Our target is an outer membrane protein with a beta-barrel domain, from Lacibacter.

Here is its sequence: MKAFIISGAFLFMAGSVLAQHSNVHVGLKGGLNISNIASSPNAGFDAKAGFHAGGLAHIHLNKQWAIQPEIMYSGQGAQSNDVKTRLHYVNVPVQLQYMFDRGFRIQTGPQLGMLAAANVQQGDVKTNVKSSFKTAELGWTIGASYVGESGLGVDARYNYGITNINDASSVNLYNRNVQVGVFYVFKHKY

And here is the minibinder we start from: GEEELKALKKQQKEMQKSQKKTMKELLKLEKKYGDKEIKKLVKETAHHFFQQNILMNIKVNQAA

Every structure and outcome we discuss is a computed prediction, untested by experiment.

## Candidate 1: G1S

We begin with G1S, at the binder's N-terminal tip, where glycine makes no lasting contact with the target. Probably, G1S leaves the binder holding the target more tightly. Serine makes no lasting contact either, so the contacts don't explain the gain. This candidate becomes our template, the best design so far, on which we make the next substitution.

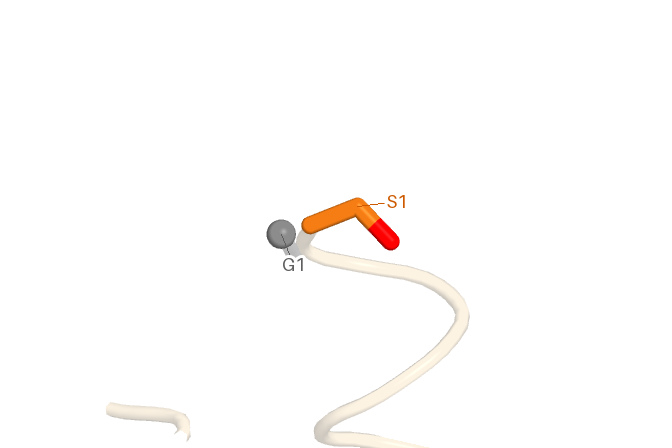
G1S, with no target residue near enough to draw; close-ups show the old side chain in gray, the new one in orange and target residues in blue. The close-ups each come from a single predicted structure, whose polar contacts are dashed; the text follows the consensus of the predictions, so the two can differ.

## Candidate 2: K17A

In the binder's first helix, K17A shortens a lysine that just grazes the target's Q122. The predicted verdict is detrimental, so we keep lysine. Alanine grazes Q122 too, and the contacts offer no explanation.

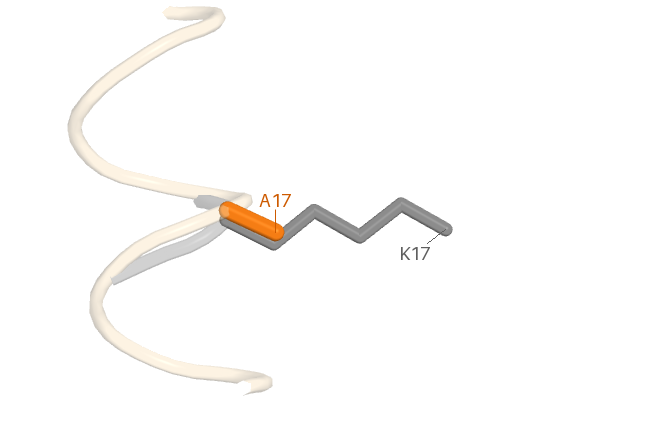
K17A, with no target residue close enough to show.

## Candidate 3: N61P

N61P falls late in the second helix, where asparagine hydrogen-bonds to the target's N42 backbone and rests against A43. With N61P, predicted affinity falls, and the template stands. Proline has no steady partner, and contacts shift elsewhere. The likely costs are the missing hydrogen bond and proline's tendency to disrupt helices.

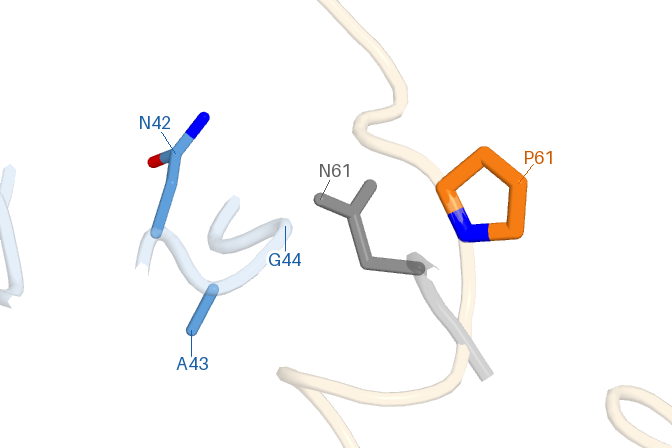
N61P beside target residues N42, A43 and G44.

## Candidate 4: M23I

Back in the first helix, M23I replaces a methionine lying against the target's T127. The computed outcome is a less stable complex, so methionine stays. Yet isoleucine touches both V125 and T127, and binder K20 gains a salt bridge to target D124. Perhaps the branched side chain fits less comfortably; added contacts alone don't guarantee improvement.

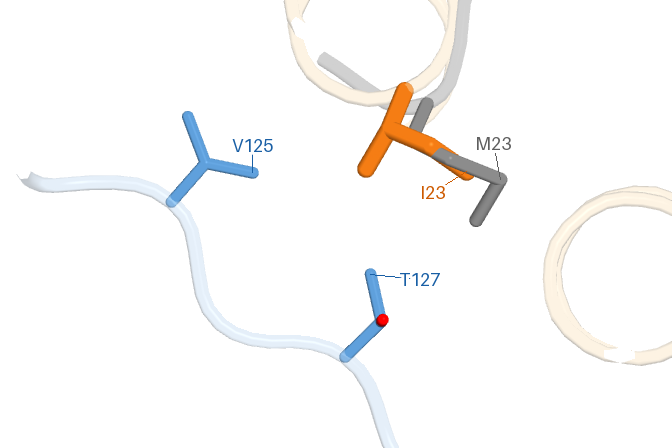
M23I with target residues V125 and T127.

## Candidate 5: L27Q

One turn along, L27Q changes a leucine that only brushes the target's V125, K126 and T127. Predicted affinity improves over the template, and we carry L27Q forward.

Glutamine hydrogen-bonds to T127 and to the backbone of K126. Its amide plausibly satisfies polar groups on this strand that leucine cannot. Elsewhere, binder K13 now meets target N81 and binder N57 meets target F45, while binder Q51 leaves target A168.

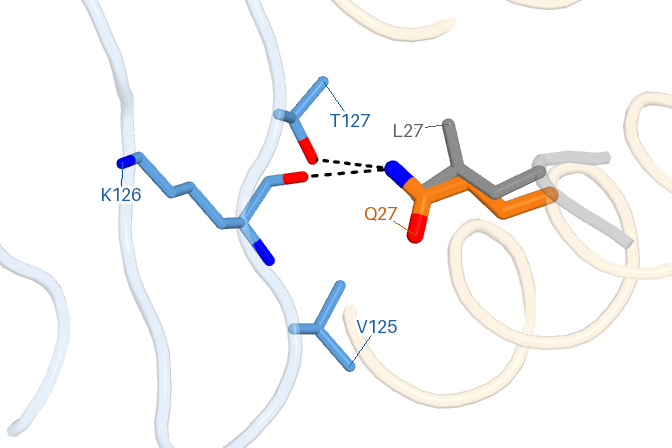
L27Q alongside target residues V125, K126 and T127.

## Candidate 6: K24R

Now consider K24R. This first-helix lysine forms a salt bridge with the target's D124 and leans on V125. Probably, the binder holds on about as tightly as before, so the template stays. Arginine preserves both interactions, as we might expect from another long, positive side chain.

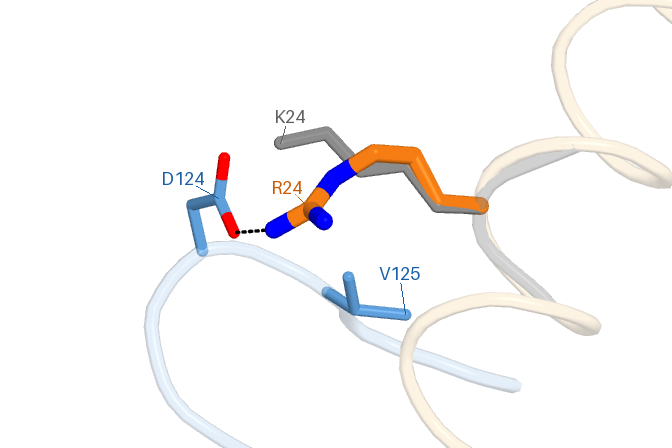
K24R with target residues D124 and V125.

## Candidate 7: N61Q

N61Q lengthens the asparagine that bonds to the target's N42 backbone and touches A43. The modelled verdict is unfavorable, and we keep asparagine. Glutamine lies against target N42, A43 and G44 without that hydrogen bond, and the binder's I54 and N57 lose touch with target L173 and F45, respectively. Since proline also loses the bond, asparagine's particular reach seems to matter.

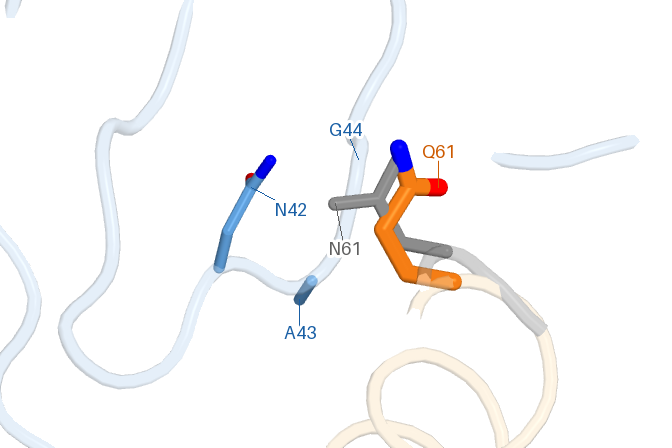
N61Q near target residues N42, A43 and G44.

## Candidate 8: K24E

K24E reverses the charge of the lysine that pairs with target D124 and rests on V125. With K24E, expected affinity stays about where it was, and the template is unchanged. Glutamate still touches V125, but the salt bridge goes, as does binder M23's contact with target T127. That bridge apparently contributes little, perhaps because water competes for its charges.

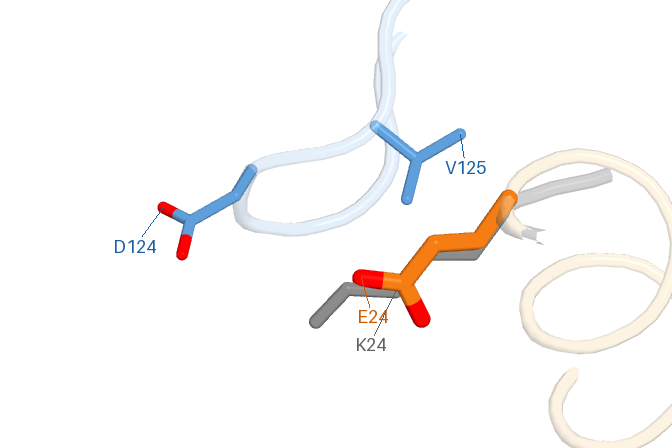
K24E beside target residues D124 and V125.

## Candidate 9: A46R

In the second helix, A46R replaces an alanine that skims the target's T127, N128 and V129. The predicted outcome is a greatly destabilized complex, so alanine stays. Arginine presses against T127 and N128, while binder Q16 loses its hydrogen bonds to target N81 and Q122, and binder K13 leaves N81. The extra bulk may push the binder out of position.

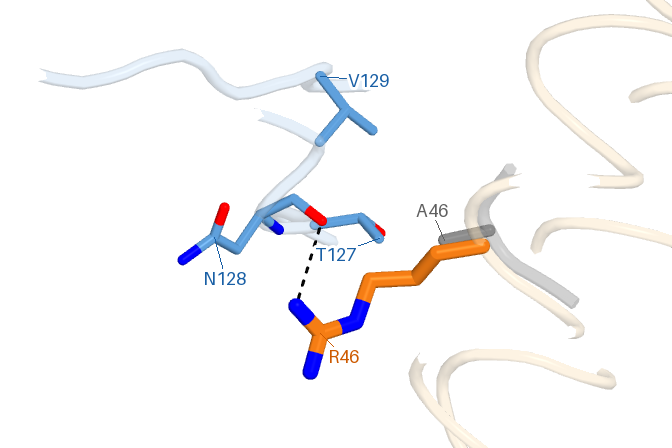
A46R with target residues T127, N128 and V129.

## Candidate 10: F50I

A turn further on, F50I removes an aromatic ring that sits against the target's S132, F133 and L173. Computed affinity improves over the template, and F50I joins it.

Isoleucine settles against different target residues, V120 and V129, and binder Q16 gains a hydrogen bond to target S80. A compact aliphatic group likely suits those valines and may let the first helix seat better.

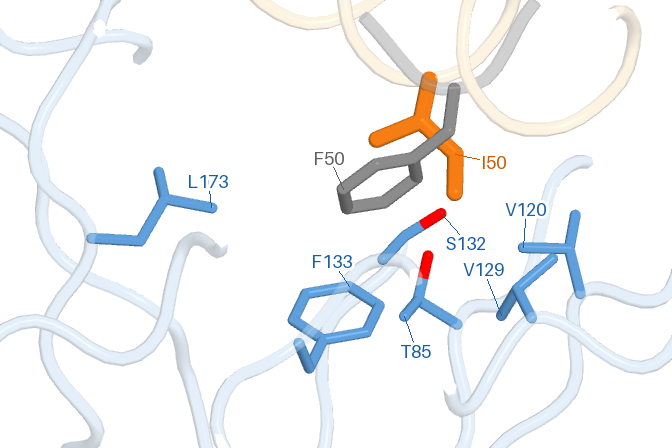
F50I among target residues including V120, V129, S132, F133 and L173.

## Candidate 11: N57F

N57F changes a second-helix asparagine that hydrogen-bonds to target S80 and nestles against A43 and F45. Probably, N57F leaves the binder holding far less tightly, so we keep asparagine. The prediction cannot place this binder reliably, leaving us no new contacts to read. We can only suspect that the ring, which cannot replace the hydrogen bond, also crowds the site.

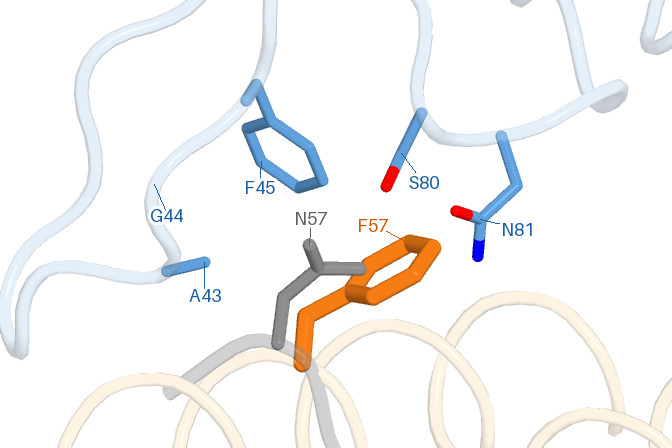
N57F with target residues A43, G44, F45, S80 and N81.

## Candidate 12: Q12M

In the first helix, Q12M replaces a glutamine hydrogen-bonded to the target's S80 and N81. The predicted verdict is inconsequential, and the template stands. Methionine makes only glancing contact with them, so these bonds seem dispensable, perhaps because binder Q16 engages the same residues.

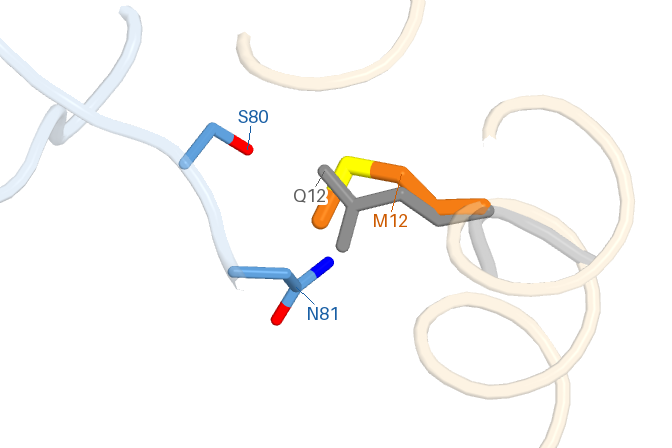
Q12M near target residues S80 and N81.

## Candidate 13: Q27M

Q27M revisits the glutamine that bonds to target T127 and the K126 backbone. With Q27M, modelled affinity falls sharply, so glutamine stays. Methionine, like the original leucine, merely brushes target V125, K126 and T127. Both nonpolar residues fare worse than glutamine, which suggests that hydrogen bonding is what counts here.

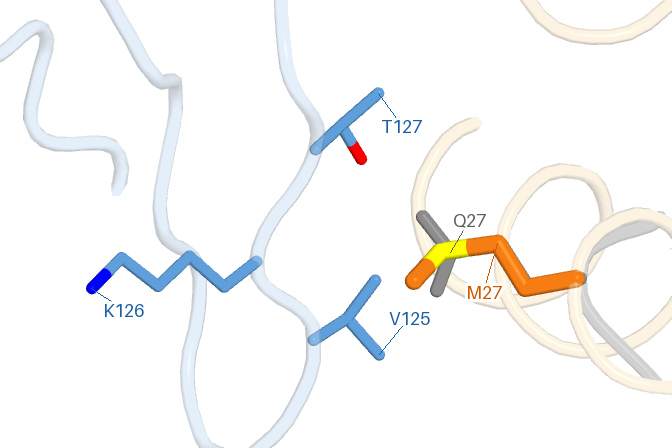
Q27M alongside target residues V125, K126 and T127.

## Candidate 14: I54V

I54V trims a second-helix isoleucine resting on the target's V171 and L173. The computed outcome is a complex about as stable as before, and we retain the template. Valine keeps both partners and adds target F45, while binder I50 picks up target F133. This hydrophobic patch seems to accept either size.

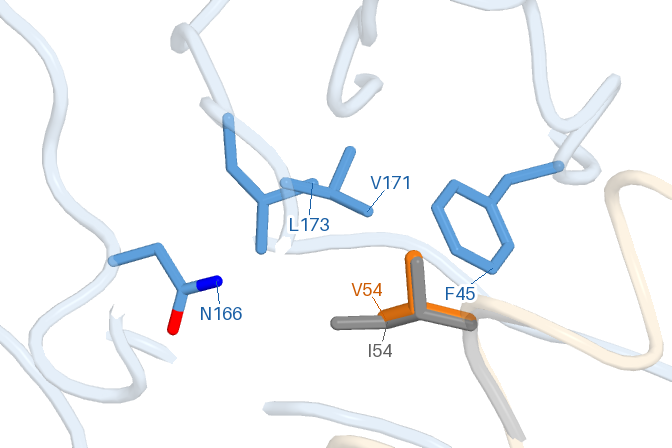
I54V among target residues F45, N166, V171 and L173.

## Candidate 15: Q16R

Q16R replaces a first-helix glutamine that hydrogen-bonds to target S80 and N81, touches V83 and makes a backbone hydrogen bond with Q122. Predicted affinity is greatly diminished versus the template, so we keep glutamine.

Arginine retains the V83 and Q122 interactions and gains a salt bridge to target D82. But although it touches N81, the hydrogen bonds to S80 and N81 vanish, both here and from binder Q12, and binder K13 loses N81 too. The new charge pair apparently cannot repay the loss of that network.

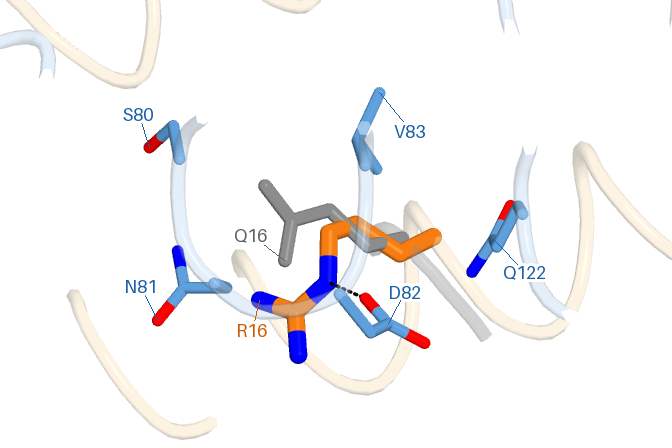
Q16R with target residues S80, N81, D82, V83 and Q122.

## What the predictions favor

Our best design carries G1S, L27Q and F50I. It is predicted to be far better than the start, with a confidently modelled interface.

Here is its sequence: SEEELKALKKQQKEMQKSQKKTMKELQKLEKKYGDKEIKKLVKETAHHFIQQNILMNIKVNQAA

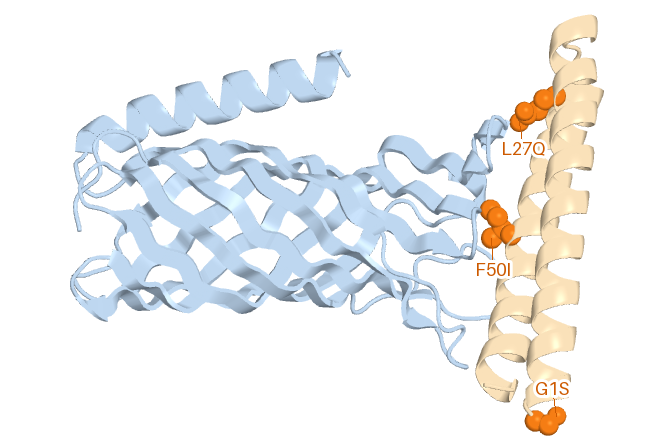
The whole final complex, with the target pale blue, the binder pale orange and side chains that differ from the start as orange spheres.

So what does this target want? The predictions favor neutral amides of the right reach: binder Q16 at target S80 and N81, binder Q27 at target K126 and T127, binder N57 at target S80, and binder N61 at the target's N42 backbone.

They also favor compact hydrophobic side chains on the binder's second helix: isoleucine at 50 against target V120 and V129, and isoleucine or valine at 54 against target V171 and L173. Binder positions 12 and 24 tolerate the substitutions tried, while lysine is preferred to alanine at 17, and methionine to isoleucine at 23.

In the binder, the predictions argue against arginine at 16 or 46, phenylalanine at 57, nonpolar residues at 27, and proline or glutamine at 61. Before you welcome a new contact, check which hydrogen bonds it costs.